The target was the macrolide export ATP-binding/permease protein MacB from Actinomycetes, possibly a single domain of it, with this sequence: MTVHPLVAREITFEYERSDRTILNGWSAEFPAGSMTGITGPSGTGKSTLLYILGLMLKPAAGEIAVEGVPVAHLHDAGRAQLRADTFGFVFQDAALDATRTVLDNVTEVALYRGQKRADLVGRAQELLERFGVDVPAHRKPGQVSGGQAQRIALCRALLNEPPIILADEPTGNLDPATSTMVVRALRDHAHAGATVIVVTHDPAVADACDIEMRLG

The starting design was a minibinder of 68 residues: MSDPLGEIPPDVLEELRELLAEFIEEEDLDVEVTDEQIKAFWRRAQIYVPSDPESFAKDLVKYLKEQQ

A model of the two together, with the target as the first chain:
């Protein structure tokens, strides 16, 4: 057994509004090949923890290591590049760029990794077809259902086959077909060798994970 | 839902407009940038782009050039 792709050591954070310490010295290792569900009641800091694991927030104390390399001393630019190189993200709000086409949304990572967009178009179109995206790839998304938006966001997260995916309530308020598709896609990615971490309230999503970690 | 990425601060938005205007003119680009595009890009860039306005502006210009 070797280095885990993502390790958190002695992480501490607290929300002022809750009057409760959410985590004090929290540690976890996230193995490759597994989908880990982080569960717990609303307001326990699940999303904040996910953003700390994704290097979007700094914890009050503790450290993160990505692929065996501590990140504590990376500057903002180094942390951003590591996110672009190593992570995929799925949020509850699909966070599509309404000013760009569906295809541009899915291939956004090309900008951040210095990749030629043309090299990614074929895979992007294959993913869009596989996940049943009804909006034409060359059009802006416009007003789409939450299910269609999340399918596009899923394609975006999977495009570069990232070794780590972080998902925050990826199936919240979705139709059953889309929910099943999203969970299956994330689990398949994990079982192909990646690390997948899902924050969720949903017991069905938690049951689909290989590992469950409860907060609160 | 909590969204710690937040909205773009007004001071940052103004700085970005100025930087973008300079980069567009320097590069002799035929692009227009709206506040809507800056704000949309800001949300995604918080994941992948350094937060300083100069780096953000350079990456947004690069992104817009690829749209041409």

The site on MacB combined nonpolar side chains, including Tyr15, Leu57, Phe89, Phe91, Leu111 and Tyr112, with charged ones, including Asp93, Asp97, Arg100, Glu108 and Arg117. All structures and outcomes described here came from computation, and none from an assay. Each variant was compared with the parent sequence, meaning the best design up to that point. The starting design had no reliably predicted position on the target.

The variant changing binder glutamate 66 to isoleucine behaved in the prediction as a binder roughly equivalent to the parent sequence. The mutation replaced a negative charge in helix 3 with a branched hydrocarbon, but the binder still found no definite position. Glu66 was retained.

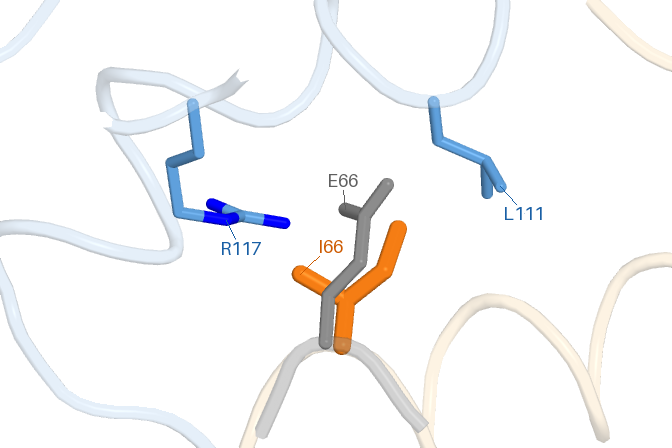
Binder glutamate 66 to isoleucine, with the old side chain in gray, the new one in orange, and target Leu111 and Arg117 in blue. Only one of the repeated predictions is pictured each time, with dashes for its possible hydrogen bonds; the text goes by what most predictions agree on, which may be fewer bonds.

For tyrosine 63 to phenylalanine, computed binding to the target was essentially unaltered. This mutation, also in helix 3, removed a hydroxyl group and preserved the aromatic ring. The placement remained uncertain, and the parent sequence stood.

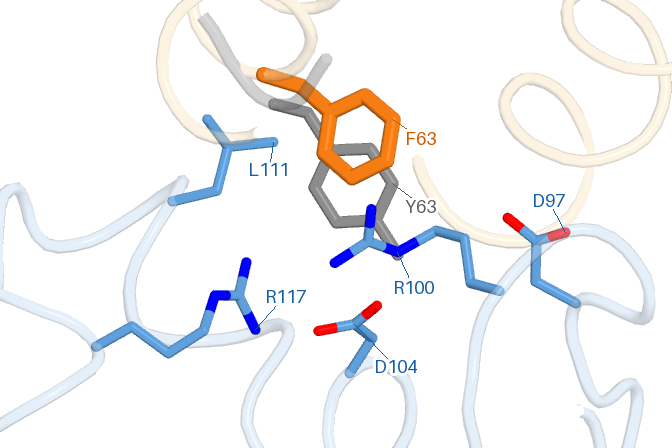
Binder tyrosine 63 to phenylalanine, with target Asp97, Arg100, Asp104, Leu111 and Arg117.

The predicted outcome of proline 50 to tyrosine together with leucine 64 to phenylalanine was a loss in target engagement. Both mutations added aromatic bulk, one in a loop and one in helix 3. With no dependable pose before or after, contacts could not explain the loss, and the pair was discarded.

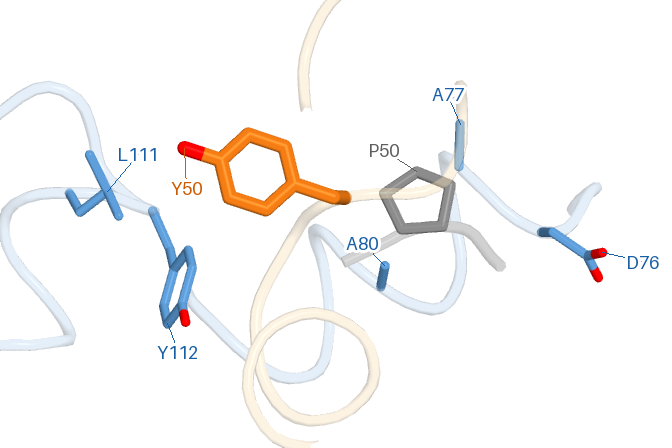
Binder proline 50 to tyrosine, with target Asp76, Ala77, Ala80, Leu111 and Tyr112.

The variant combining tyrosine 63 to serine with glutamate 66 to lysine was modelled as a compromised binder. Helix 3 lost a large ring and had a nearby charge reversed. The complex stayed poorly defined, so neither mutation could be singled out, and neither was kept.

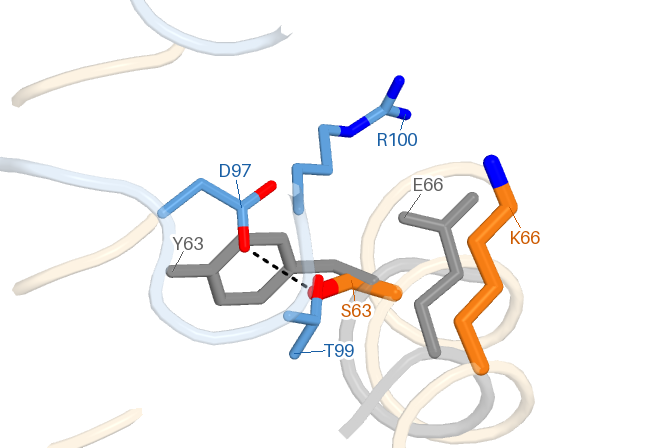
Binder tyrosine 63 to serine and glutamate 66 to lysine, with the old binder superimposed on the new pose beside target Asp97, Thr99 and Arg100.

For glutamate 36 to glutamine plus glutamate 66 to glutamine, the computation gave weaker binding. The amides preserved side-chain size while removing negative charges from helices 2 and 3. This did not settle the binder on the target, and both glutamates remained in the parent sequence.

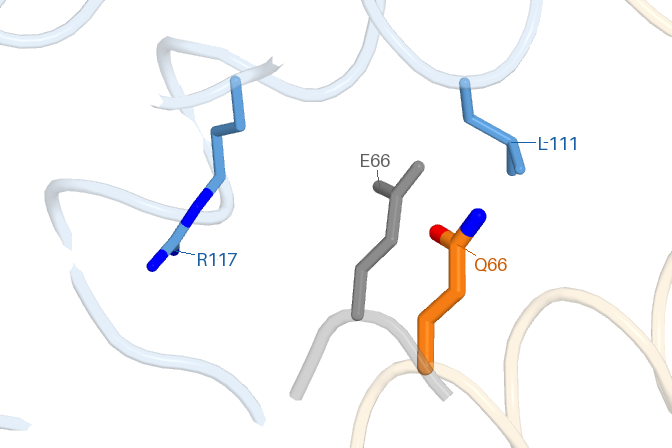
Binder glutamate 66 to glutamine, with target Leu111 and Arg117.

The outcome of proline 50 to valine alone was a loss in predicted engagement. Proline restricts backbone rotation, so its removal may have loosened the loop, an inference also consistent with the earlier variant containing Tyr50. There were no trustworthy contacts against which to check this idea. Pro50 stayed.

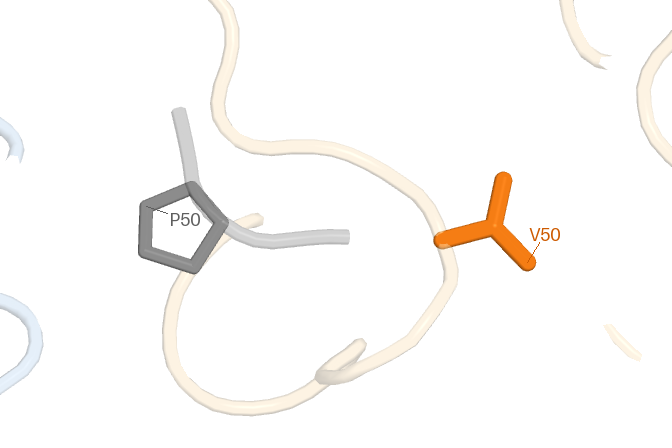
Binder proline 50 to valine, with the old binder superimposed on the new pose and no target residue near enough to draw.

The variant pairing valine 49 to alanine with tyrosine 63 to arginine behaved as a poorer binder in the prediction. It shortened a nonpolar loop residue and placed a positive charge on helix 3. The pose was again unresolved, the two effects could not be separated, and the variant was set aside.

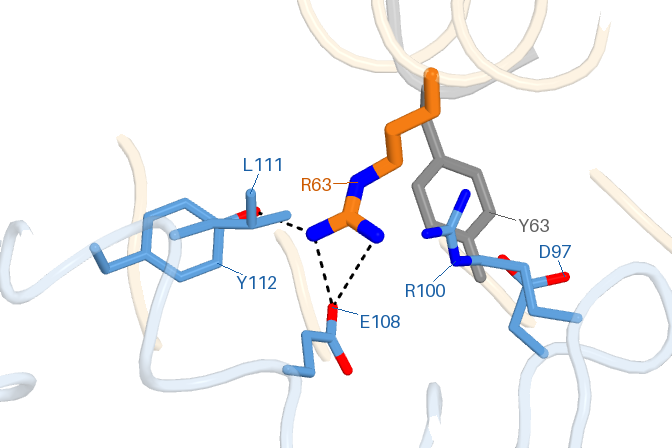
Binder tyrosine 63 to arginine, with the old binder superimposed on the new pose beside target Asp97, Arg100, Glu108, Leu111 and Tyr112.

For serine 2 to proline, computed binding was far tighter. The binder now took a well-defined position, with Pro2 in its N-terminal loop resting against target Leu57. Proline offers a nonpolar ring where serine offers a hydroxyl, and it stiffens the backbone; either property may have helped the loop settle against the leucine. This variant became the parent sequence.

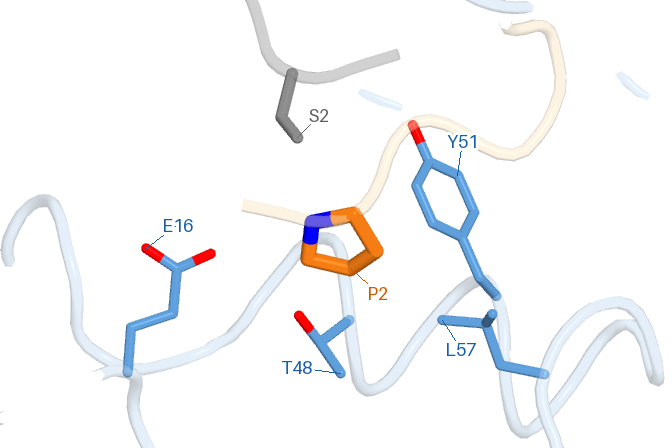
Binder serine 2 to proline, with the old binder superimposed on the new pose beside target Glu16, Thr48, Tyr51 and Leu57.

The predicted outcome of leucine 5 to asparagine with phenylalanine 41 to leucine was a large loss of engagement. In the parent sequence, Leu5 lay against target Phe91, while Phe41 in helix 2 met target Arg100 and Leu111. With the first made polar and the second smaller, the binder could no longer be placed reliably. Lost nonpolar packing was a likely cause, although the share of each mutation was unknown. Both were rejected.

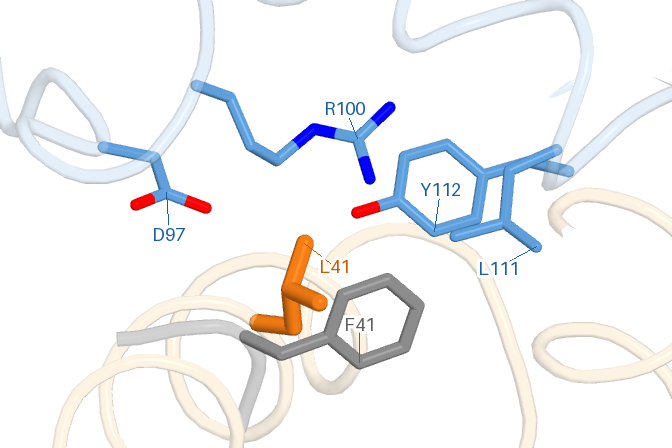
Binder phenylalanine 41 to leucine, with target Asp97, Arg100, Leu111 and Tyr112.

The variant carrying aspartate 59 to tyrosine and tyrosine 63 to arginine was modelled as an improved binder. Asp59 had contacted target Tyr112, whereas the larger Tyr59 reached both Leu111 and Tyr112. Arg63 preserved the old tyrosine's packing against target Arg100 and Leu111, and exchanged a hydrogen bond to Asp104 for a salt bridge with Asp97, although it brought a positive charge near Arg100.

Other contacts shifted too: binder Met1, Phe41 and Arg44 gained packing on target Tyr15, Tyr112 and Ala95, respectively, while binder Tyr48 and Lys62 lost hydrogen bonds. The salt bridge and broader packing plausibly outweighed these costs. Arg63 had earlier appeared in a losing pair, a reminder that a mutation cannot be judged apart from its partner and background. Both mutations were carried forward.

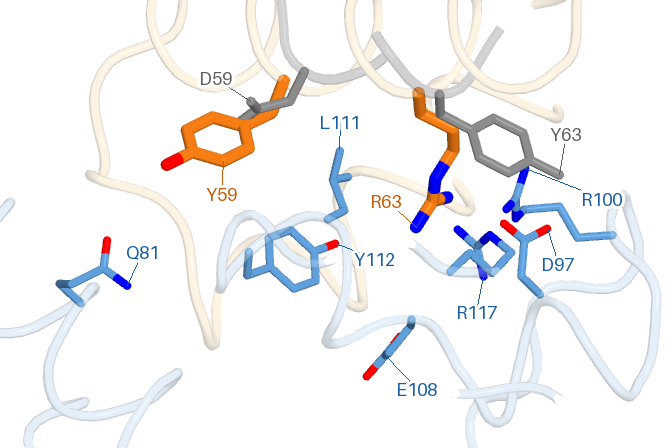
Binder aspartate 59 to tyrosine and tyrosine 63 to arginine, with target residues including Asp97, Arg100, Leu111 and Tyr112.

For methionine 1 to leucine with arginine 63 to lysine, the computation gave weaker binding. Leu1 still touched target Tyr15, Lys63 kept the Asp97 salt bridge and the same packing partners, and binder Gln67 gained contact with target Arg100. The contacts therefore did not explain the decline. Arginine's broad guanidinium group may have fitted better than lysine's amine, but position 1 could equally have been responsible. The parent sequence was unchanged.

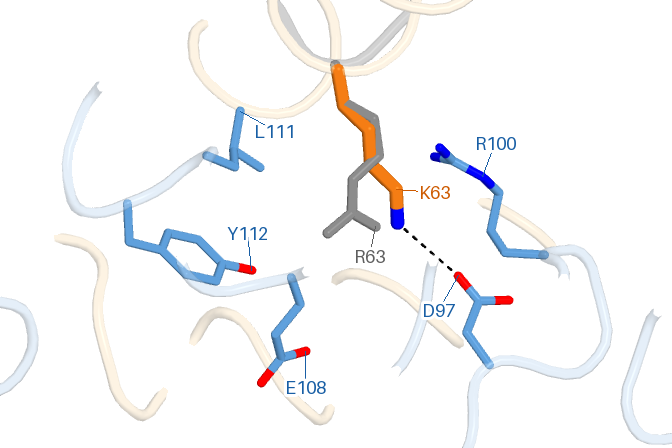
Binder arginine 63 to lysine, with target Asp97, Arg100, Glu108, Leu111 and Tyr112.

The outcome of proline 2 to serine with tyrosine 59 to alanine was no appreciable change in predicted engagement. Ser2 only grazed target Leu57, and Ala59 scarcely reached Leu111. Thus the proline that had brought such a large gain was dispensable in this combination, perhaps because Arg63 now helped hold the pose. As the variant offered no advantage, Pro2 and Tyr59 were retained.

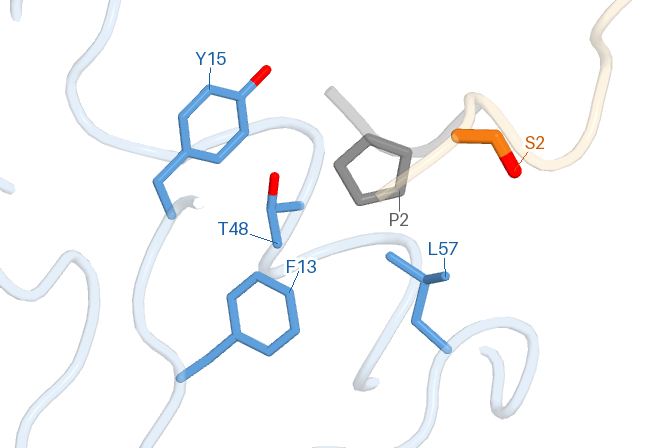
Binder proline 2 to serine, with target Phe13, Tyr15, Thr48 and Leu57.

The variant with alanine 40 to leucine and arginine 63 to glutamate behaved as a compromised binder in the model. Leu40 lay against target Asp97, as alanine had. Glu63 gave up the salt bridge to Asp97 and formed others with target Arg100 and Arg117, while binder Met1, Pro2 and Phe41 lost their respective contacts with Tyr15, Leu57 and Tyr112. Either the reversed charge or the added bulk may have shifted the binder at the expense of packing. The pair was dropped.

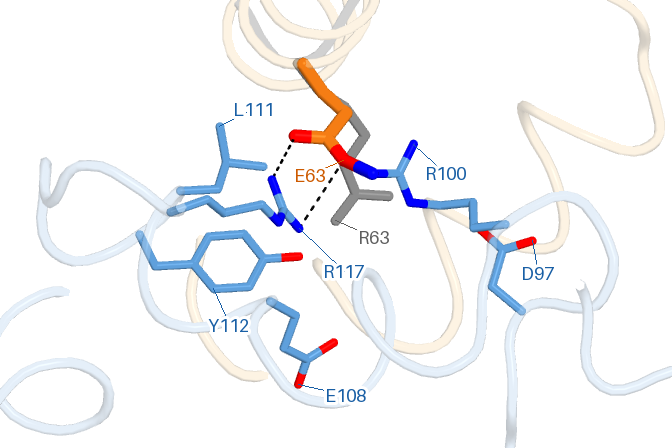
Binder arginine 63 to glutamate, with target residues including Asp97, Arg100, Leu111 and Arg117.

For glutamine 37 to glutamate with glutamine 67 to aspartate, computed binding was tighter. Position 37 rested on target Thr99 before and after. Gln67 had only brushed target Arg100, whereas Asp67 formed a salt bridge with it. Binder Lys62 also regained its hydrogen bond to the backbone of target Leu111, although binder Phe41 lost contact with Tyr112, and Tyr48 with Arg83 and Phe89. The new charge pair was a plausible explanation, but it was never tested apart from Glu37. Both mutations entered the parent sequence.

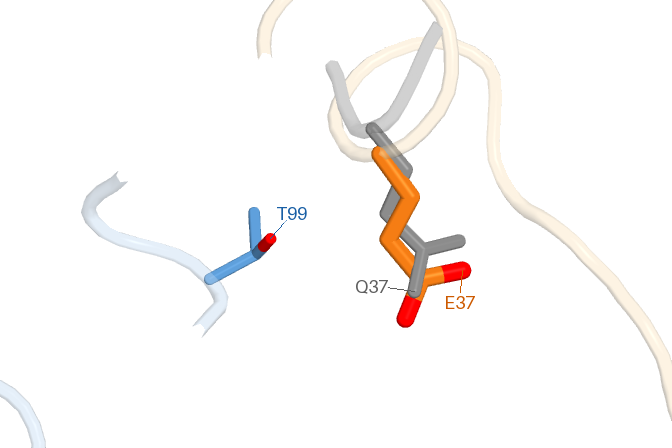
Binder glutamine 37 to glutamate, with target Thr99.

The predicted outcome of methionine 1 to proline with glutamate 14 to alanine was essentially no change in engagement. Pro1 made only marginal contact with target Tyr15, where methionine had packed, and position 14 in helix 1 had no persistent target contact in either form. This suggested that the Met1 contact was not essential. The parent sequence was kept.

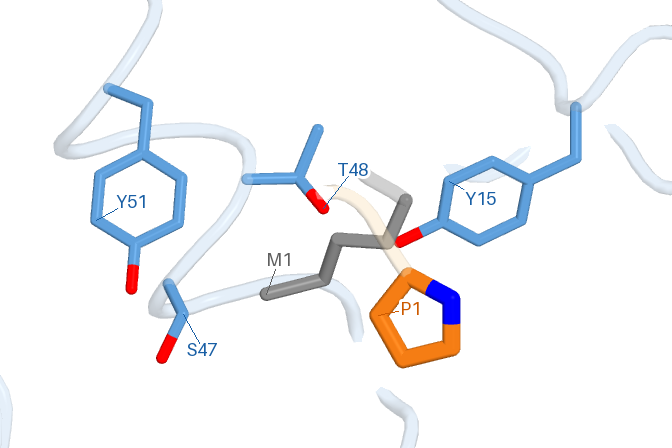
Binder methionine 1 to proline, with target Tyr15, Ser47, Thr48 and Tyr51.

The best design, predicted to bind far better than the starting one, had acquired Pro2, Glu37, Tyr59, Arg63 and Asp67: MPDPLGEIPPDVLEELRELLAEFIEEEDLDVEVTDEEIKAFWRRAQIYVPSDPESFAKYLVKRLKEDQ

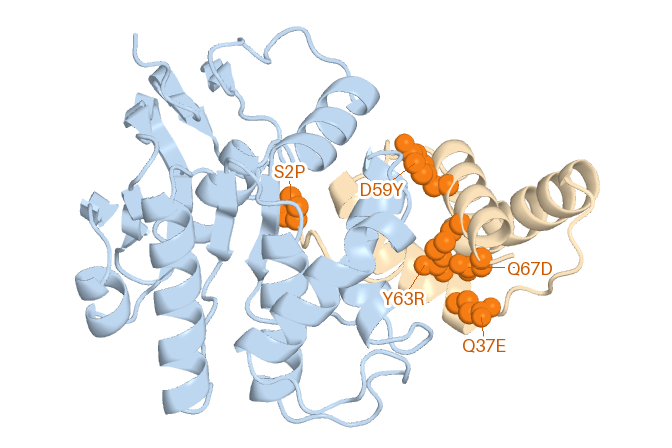
The final complex, with MacB in pale blue, the binder in pale orange, and side chains that differ from the start as orange spheres.

Overall, the predictions favored nonpolar packing on two regions of MacB. In the first, binder Pro2 met target Tyr15 and Leu57, while Pro4, Leu5 and Ile47 gathered around target Phe91. In the second, binder Phe41, Tyr48, Val49 and Tyr59 covered target Leu111 and Tyr112. Proline at position 2 was the only mutation to give a gain on its own, although it could later be removed together with Tyr59 at no evident cost.

Around this packing, the predictions favored complementary charges: arginine at binder position 63 facing target Asp97, and aspartate at 67 facing Arg100, the latter introduced along with glutamate at 37. Binder Arg43 and Arg44 also formed salt bridges with target Asp93 and Glu108, but were never varied. The predictions disfavored a polar residue at 5 combined with a smaller one at 41, both replacements of Pro50 in the starting design, and the pairs that exchanged Arg63 for lysine or glutamate, even where new salt bridges formed.